Researcher: The target is a DUF1476 domain-containing protein from the Rhizobium/Agrobacterium group.

Target sequence: MTIYDEREKMAEQQYVMQIEKAFRVRARRDRLLANWMATLLGRDIERCLEEIIETDFSRGEEGILKKLEHDIGVLGLSDAHDLIREKMHKYLADAVREVEASIGQ

Starting antibody Fv: VH: EVQLVQSGAEVKKPGSSVKVSCKASGGSIKNLVISWVRQAPGQGLEWMGGIEPFNGSANYAQKFQGRVTITADESTSTAYMELSSLRSEDTAVYYCARILFLYPDDGDSWGQGTLVTVSS VL: NFMLTQPHSVSESPGKTVTISCTRSSGSIKNFLYYWYQQRPGSAPTTVIYRGNKRPSGVPDRFSGSIDSSSNSASLTISGLKTEDEADYYCQSVDLRLNIYVFGGGTKLTVL

Computed backbone of the complex, before any changes:
């Protein structure tokens, strides 16, 4: 195995690791959102999670934002859009920290 | 419906710590936000902090930051509040409560209170 | 951070109506959740209003809550006052962004 082969193999391993991290981060973020919404609205956590995962897959970030803004509408908050956007950002950051902590183990 | 049952009254010396327990029965603590609220004699209600047991996230009022630790054990459906470096001003009744009352059919979910007396 | 200001005390006769105000010091009243608690001497508080204007099971419909944007305040209204309504009343706000909870100073209701 040449020095070029070793560099290429390490680059492929880094790429796979980044993809796996991104997937685990996204999955963890969606679980944090589902738990928050289920707790807030008195809904089943597993059903909330299924709906969020499906929405994330089909419509991405903008889809999740619109779905959660609709679901939280029962609270009558004037800034629901901003609240949901801020929570999505916060839980993504939390998910990154949690996934990185588990990898460092 | 969830009932919150707290540990018994305590008498403590200044400079010591106290840990009050709050056990949920008749339901799961998993989806609850548990808050800790205290009331000194003749005074109003004061929020100390709270915890979301599912994600383990605790938040504290600025006044208590650094002295209070709130934890939860899902396996025993029990939340805990520990207050350190006790002073005479910490003499109060300490309540655990589900004060984020989001479920339409839920009854009131305050614990019975735990009197903590700090005296020399 | 913000404060919730309540009158220290209010009094009214049986059968009359009383309103207890809860004024927010900063941030729009419409961006937060509001709760009202009743506390009789020697007892734990009990919830009489949740999410601004909703009653838990068992709370009489003579208890009502409202929000007023122009005064940046929440209000608890008790109609048809009974002597058993004599208690301390606390408003509380929830900041869902920060997971911070703030109580008002409390209002002693006397029914004369």
């Amino acid at each position: 195995m040449t020095i070029y082969d070793e560099r290429e193999k390490m680059a492929e391993q880094q790429y796979v690791m980044q993809i796996e991290k991104a997937f685990r981060v996204r999955a963890r973020r969606d679980r944090l959102l589902a738990n928050w919404m289920a707790t807030l609205l008195g809904r089943d956590i597993e059903r909330c999670l299924e709906e969020i995962i499906e929405t994330d897959f089909s419509r991405g970030e903008e889809g999740i934002l619109k779905k959660l803004e609709h679901d939280i509408g029962v609270l009558g908050l004037s800034d629901a859009h901003d609240l949901i956007r801020e929570k999505m950002h916060k839980y993504l950051a939390d998910a990154v920290r949690e996934v990185e902590a588990s990898i460092g183990q | 419906e969830v009932q919150l049952v707290q540990s018994g009254a305590e008498v403590k010396k200044p400079g010591s710590s106290v840990k009050v327990s709050c056990k949920a029965s008749g339901g799961s603590i998993k989806n609850l936000v548990i808050s800790w609220v205290r009331q000194a004699p003749g005074q109003g209600l004061e929020w100390m902090g709270g915890i979301e047991p599912f994600n383990g996230s605790a938040n504290y009022a600025q006044k208590f930051q650094g002295r209070v630790t709130i934890t939860a054990d899902e396996s025993t459906s029990t939340a805990y509040m520990e207050l350190s470096s006790l002073r005479s001003e910490d003499t109060a009744v300490y309540y655990c409560a589900r004060i984020l009352f989001l479920y339409p059919d839920d009854g009131d979910s305050w614990g019975q209170g735990t009197l903590v007396t700090v005296s020399s | 951070n913000f404060m919730l200001t309540q009158p220290h005390s209010v009094s009214e006769s049986p059968g009359k109506t009383v309103t207890i105000s809860c004024t927010r010091s900063s941030g729009s009243i419409k961006n937060f959740l509001y709760y009202w608690y009743q506390q009789r001497p020697g007892s734990a508080p009990t919830t009489v209003i949740y999410r601004g204007n909703k009653r838990p099971s068992g709370v009489p419909d003579r208890f009502s809550g409202s929000i007023d944007s122009s005064s940046n305040s929440a209000s608890l209204t008790i109609s048809g006052l009974k002597t058993e309504d004599e208690a301390d009343y606390y408003c509380q706000s929830v900041d869902l962004r920060l997971n911070i909870y703030v109580f008002g100073g409390g209002t002693k209701l006397t029914v004369l």

Modeller: All structures and binding outcomes here are computed predictions, and none is an experimental measurement.

Researcher: Numbering each chain sequentially, the first candidate pairs heavy L102S with light L96D. Does that help or hurt?

Modeller: It hurts predicted binding badly. In the start, heavy Leu102 in CDR-H3 rests against target Leu40. Light Leu96 in CDR-L3 meets target Leu40 and Leu83, while its backbone hydrogen-bonds to target Lys87. The variant has no reliable placement. Polar side chains probably suit this greasy surface poorly, though the blame cannot be divided between the swaps.

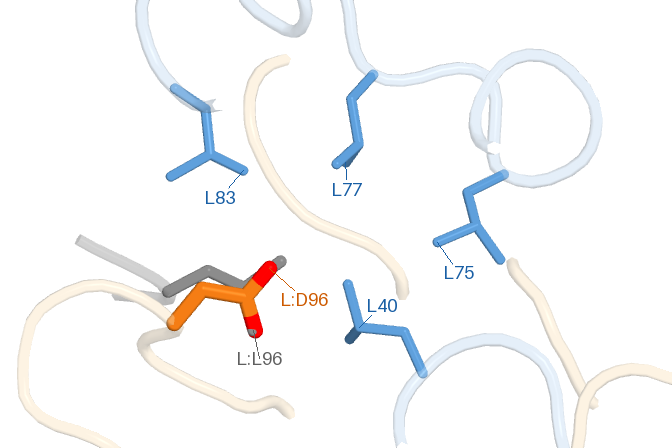
Light L96D beside target Leu40, Leu75, Leu77 and Leu83, with the old side chain gray, the new orange and target residues blue. The close-ups each come from a single predicted structure, whose polar contacts are dashed; a bond that most other predictions lack is treated as absent in the text.

Researcher: What's the binding verdict on heavy V33S?

Modeller: Unfavorable: much weaker predicted binding. Heavy Val33 in CDR-H1 only grazes target Thr39, yet with serine the bound arrangement becomes uncertain. So faint a contact does not explain the loss.

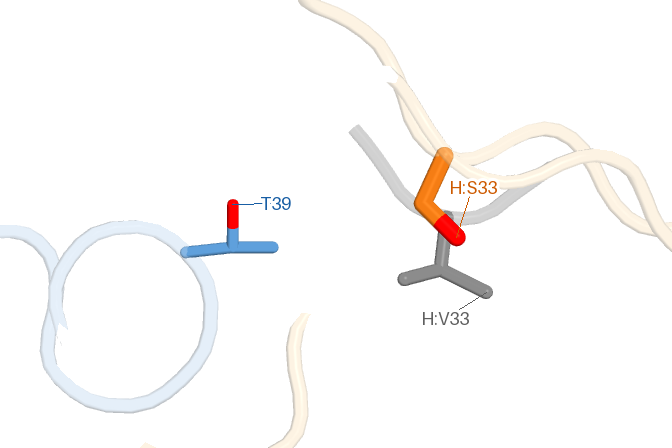
Heavy V33S near target Thr39, with the variant overlaid on the earlier design's pose.

Researcher: Would light R97S help or hurt the interaction?

Modeller: Hurt, and severely, by prediction. Light Arg97 in CDR-L3 forms salt bridges with target Asp79 and Glu86 and lies against target Leu83 and Glu86. With serine, no dependable complex emerges, plausibly because it has neither the charge nor the reach for that acidic patch.

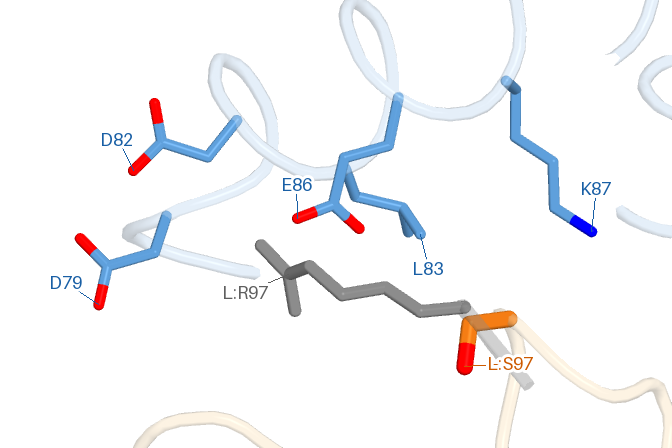
Light R97S with target Asp79, Asp82, Leu83, Glu86 and Lys87.

Researcher: Could light L96V weaken the interaction?

Modeller: Yes, it is predicted to weaken it greatly. Leucine reaches target Leu40 and Leu83, whereas the valine variant cannot be placed with confidence. Valine is also hydrophobic, but shorter and branched nearer the backbone, so length and shape seem to matter here.

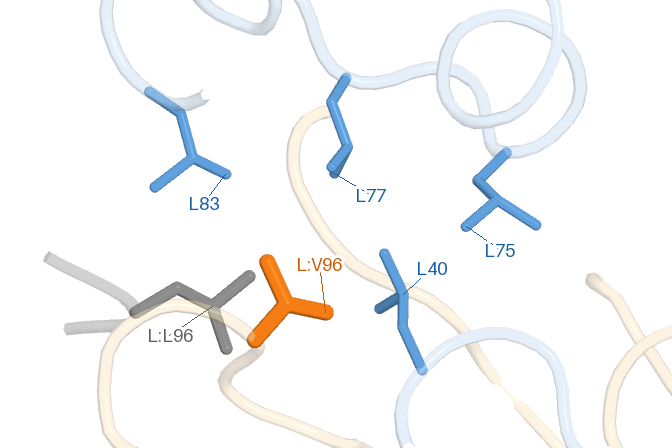
Light L96V with target Leu40, Leu75, Leu77 and Leu83.

Researcher: Does light R97Y help or hurt?

Modeller: It hurts modelled binding sharply, so the start remains the incumbent. Arginine's salt bridges to target Asp79 and Glu86 give way to an unresolved pose. Tyrosine is large but neutral, which, alongside the serine result, suggests that this position needs positive charge.

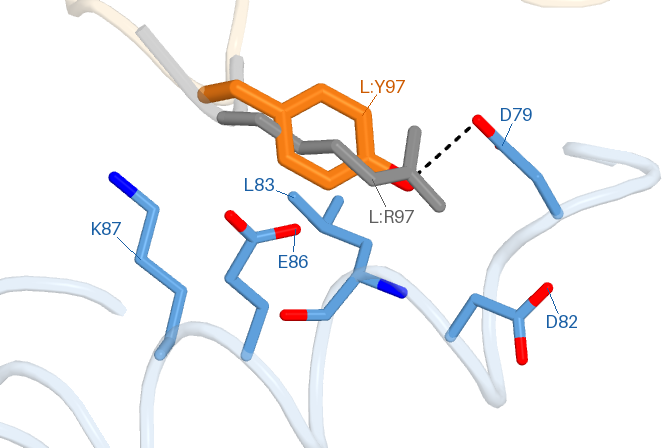
Light R97Y with target Asp79, Asp82, Leu83, Glu86 and Lys87.

Researcher: What's the verdict on light N99D?

Modeller: Favorable: stronger predicted binding. Light Asn99 in CDR-L3 only brushes target Lys87, while aspartate forms a salt bridge with it. Adding a complementary charge at almost the same size likely explains the gain, even though heavy Asn31 loses contact with target Ile45. This candidate becomes the incumbent.

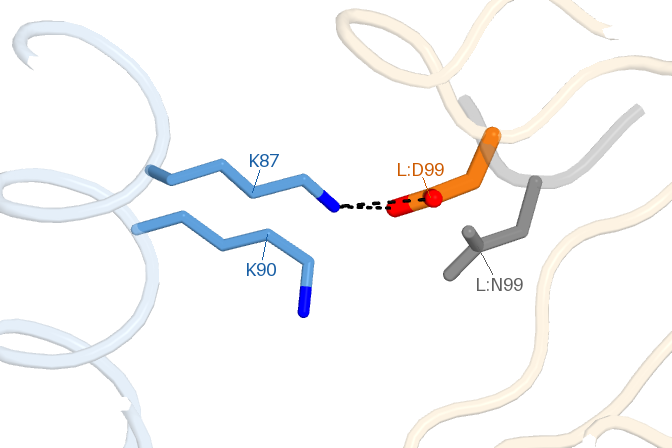
Light N99D with target Lys87 and Lys90.

Researcher: Would adding heavy F54L help or hurt?

Modeller: Help, according to the prediction. Heavy Phe54 in CDR-H2 sits against target Leu32 and Asn35, while leucine meets target Asn35 and Ile45. Neighboring heavy Asn55 gains a hydrogen bond to the backbone of target Leu32 and contact with target Asn35. The smaller side chain may let the loop settle more snugly against this helix. The incumbent now carries heavy F54L and light N99D.

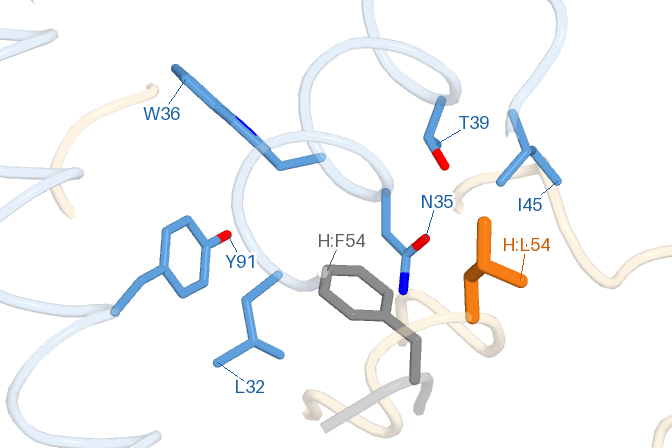
Heavy F54L with target Leu32, Asn35, Trp36, Thr39, Ile45 and Tyr91.

Researcher: Could heavy L102G weaken the interaction?

Modeller: Yes, weaker binding is expected. In the incumbent, heavy Leu102 nestles among target Leu40, Leu41 and Leu75. Glycine merely skims the target from Thr39 to Gly42. Removing the side chain probably leaves the hydrophobic patch poorly covered and may also loosen CDR-H3.

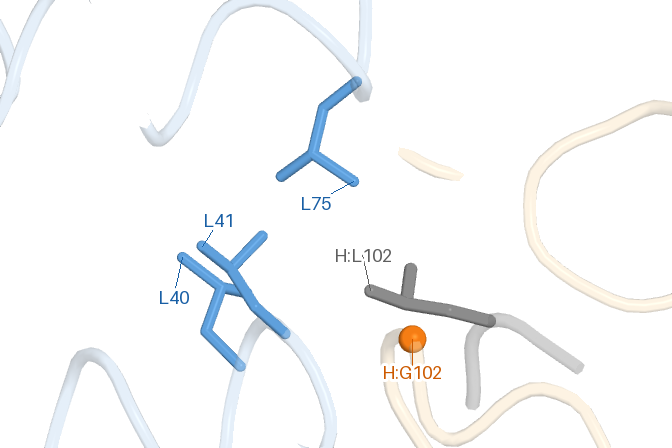
Heavy L102G with target Leu40, Leu41 and Leu75.

Researcher: Does heavy N55Y together with heavy L102G help or hurt?

Modeller: It hurts greatly in the prediction. Heavy Asn55 in CDR-H2 lies against target Leu32 and Asn35, hydrogen-bonding to the former's backbone and to the latter. Tyrosine keeps only packing against target Asn35, and glycine again makes scant contact. Hydrogen bonds also disappear between light Lys30 and target Ser78, and between light Arg51 and target Val74. The pair fares worse than glycine alone, suggesting that tyrosine adds its own cost.

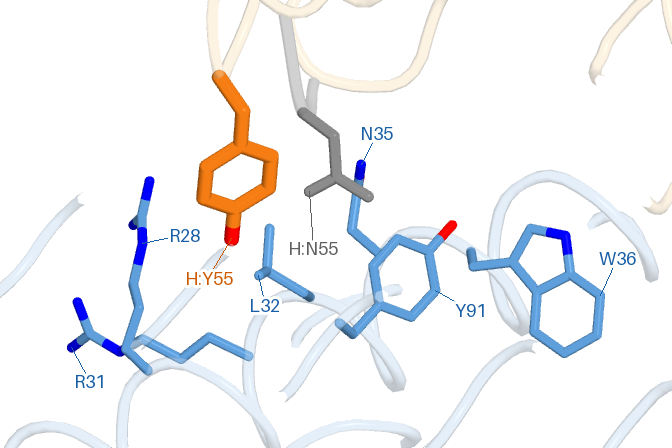
Heavy N55Y with target Arg28, Arg31, Leu32, Asn35, Trp36 and Tyr91.

Researcher: What's the binding verdict on heavy N55F alone?

Modeller: Unfavorable: far weaker computed binding. Asparagine's hydrogen bonds to target Leu32 and Asn35 go, and phenylalanine finds no lasting contact. Light Arg51 again loses its bond to the backbone of target Val74. Both aromatic replacements point to a site that prefers a small, hydrogen-bonding amide.

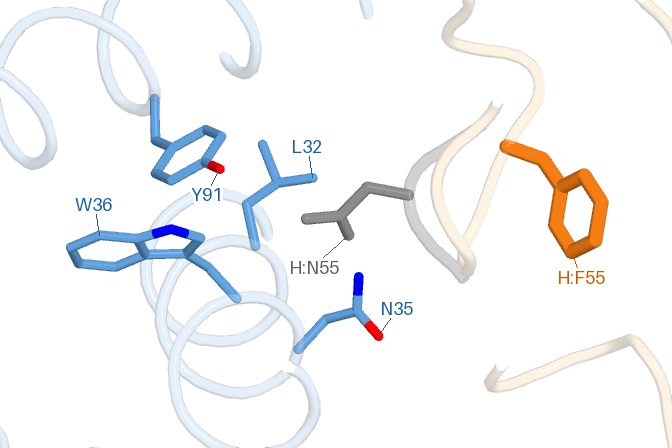
Heavy N55F with target Leu32, Asn35, Trp36 and Tyr91.

Researcher: Would heavy E52W with light L96Q help or hurt?

Modeller: Hurt, by a large predicted margin. Heavy Glu52 in CDR-H2 lightly touches target Asn35, Trp36, Thr39 and Tyr91, and light Leu96 fits against target Leu40 and Leu83. The variant has no trustworthy pose. Tryptophan may crowd its site, and glutamine puts a polar group among leucines, but neither swap is tested alone.

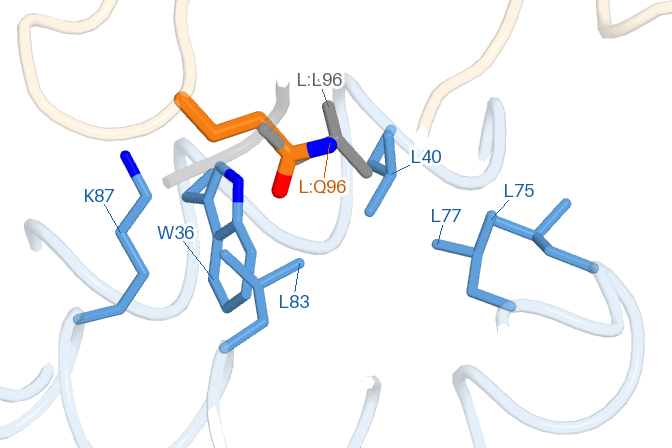
Light L96Q with target Trp36, Leu40, Leu75, Leu77, Leu83 and Lys87.

Researcher: Could light R97K with light Y101T weaken the interaction?

Modeller: Unlikely; the pair is predicted to strengthen it. Lysine keeps arginine's salt bridges to target Asp79 and Glu86 and its packing against target Leu83 and Glu86, and adds contact with target Asp82. At light position 101, also in CDR-L3, neither tyrosine nor threonine steadily touches the target. The result fits a need for positive charge at light 97, but either swap could supply the gain. Both join the incumbent.

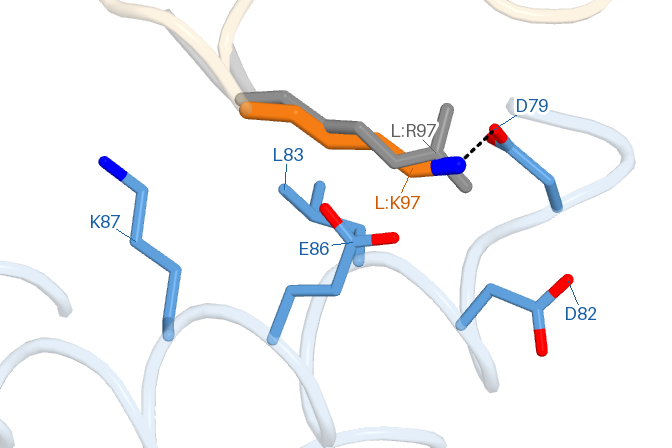
Light R97K with target Asp79, Asp82, Leu83, Glu86 and Lys87.

Researcher: Does light F32H with light K97S help or hurt?

Modeller: It hurts predicted binding. Light position 32 in CDR-L1 just grazes target Leu77 with either side chain. Serine trades lysine's salt bridges and packing for a hydrogen bond to target Glu86. Elsewhere, heavy Tyr103 leaves target Leu41, light Leu96 leaves target Leu40, and light Lys30 loses its backbone bond to target Ser78. The missing charge is a likely cause, given light R97S, though histidine may contribute.

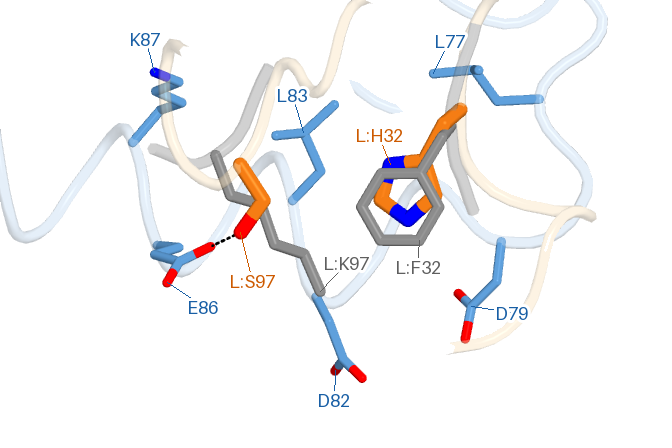
Light K97S and F32H with target Leu77, Asp79, Asp82, Leu83, Glu86 and Lys87.

Researcher: What's the verdict on heavy L54W?

Modeller: Unfavorable: weaker modelled binding. Leucine contacts target Asn35 and Ile45, while tryptophan spreads across target Asn35, Trp36 and Thr39. Heavy Asn31 regains target Ile45, and heavy Glu52 and Asn55 hydrogen-bond to target Tyr91 and Asp94, respectively. However, heavy Asn55 loses its bond to the backbone of target Leu32 and its hold on target Asn35. As with phenylalanine, a bulky ring seems to keep that neighbor from its best position.

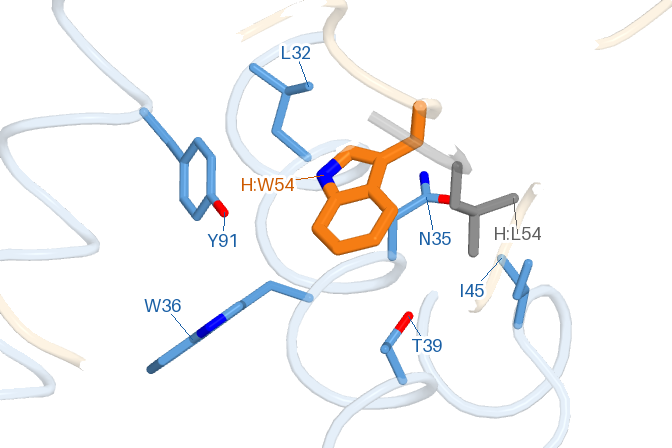
Heavy L54W with target Leu32, Asn35, Trp36, Thr39, Ile45 and Tyr91.

Researcher: Would heavy K30V help or hurt the interaction?

Modeller: Hurt, the prediction says. Heavy Lys30 in CDR-H1 lies against target Ile45, whereas valine makes no consistent contact. Heavy Asn31 picks up target Ile45, heavy Phe101 meets target Thr39, and the backbone of heavy Leu54 bonds to target Arg28. But heavy Leu54 leaves target Ile45, and heavy Asn55 loses its hydrogen bonds to target Leu32 and Asn35. Lysine's long side chain may help keep the adjacent loops seated.

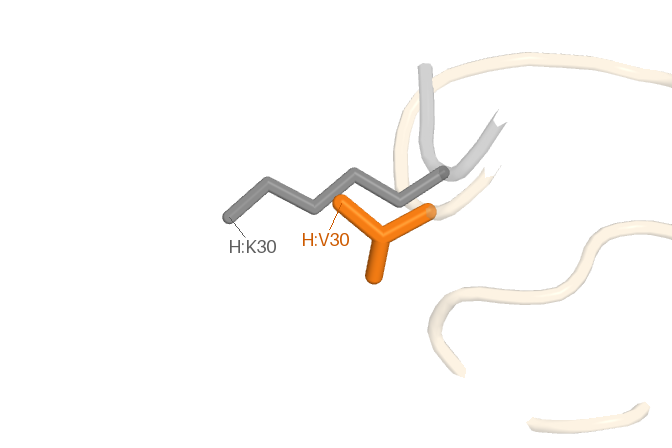
Heavy K30V, with the old binder overlaid on the new pose and no target residue close enough to draw.

Researcher: Which candidate ranks highest overall?

Modeller: The incumbent carrying heavy F54L and light R97K, N99D and Y101T. It is predicted to bind far better than the start, with a confidently modelled interface.

Its sequence: VH: EVQLVQSGAEVKKPGSSVKVSCKASGGSIKNLVISWVRQAPGQGLEWMGGIEPLNGSANYAQKFQGRVTITADESTSTAYMELSSLRSEDTAVYYCARILFLYPDDGDSWGQGTLVTVSS VL: NFMLTQPHSVSESPGKTVTISCTRSSGSIKNFLYYWYQQRPGSAPTTVIYRGNKRPSGVPDRFSGSIDSSSNSASLTISGLKTEDEADYYCQSVDLKLDITVFGGGTKLTVL

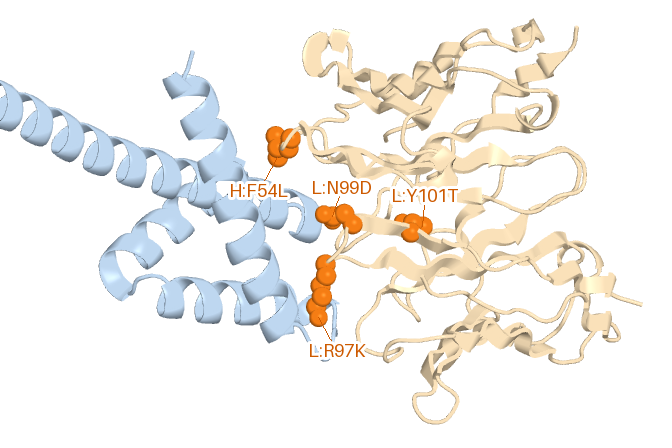
The whole final complex, with the target pale blue, the binder pale orange and side chains that differ from the start as orange spheres.

Researcher: What does this target want from a binder?

Modeller: The predictions favor leucines at light 96 and heavy 102, covering the hydrophobic surface around target Leu40, Leu41 and Leu83. They also favor matched charges: a long, positive side chain at light 97 for target Asp79 and Glu86, and aspartate at light 99 for target Lys87. Along the helix bearing target Leu32 and Asn35, they prefer leucine at heavy 54 beside a hydrogen-bonding asparagine at heavy 55. Heavy Lys30 and Val33 are worth keeping, although contacts do not explain the valine's importance.

They disfavor aromatic rings at heavy 54 and 55, neutral residues at light 97, and shortening light Leu96 or heavy Leu102. Polar replacements for those leucines also look unpromising, though they appear only in paired swaps.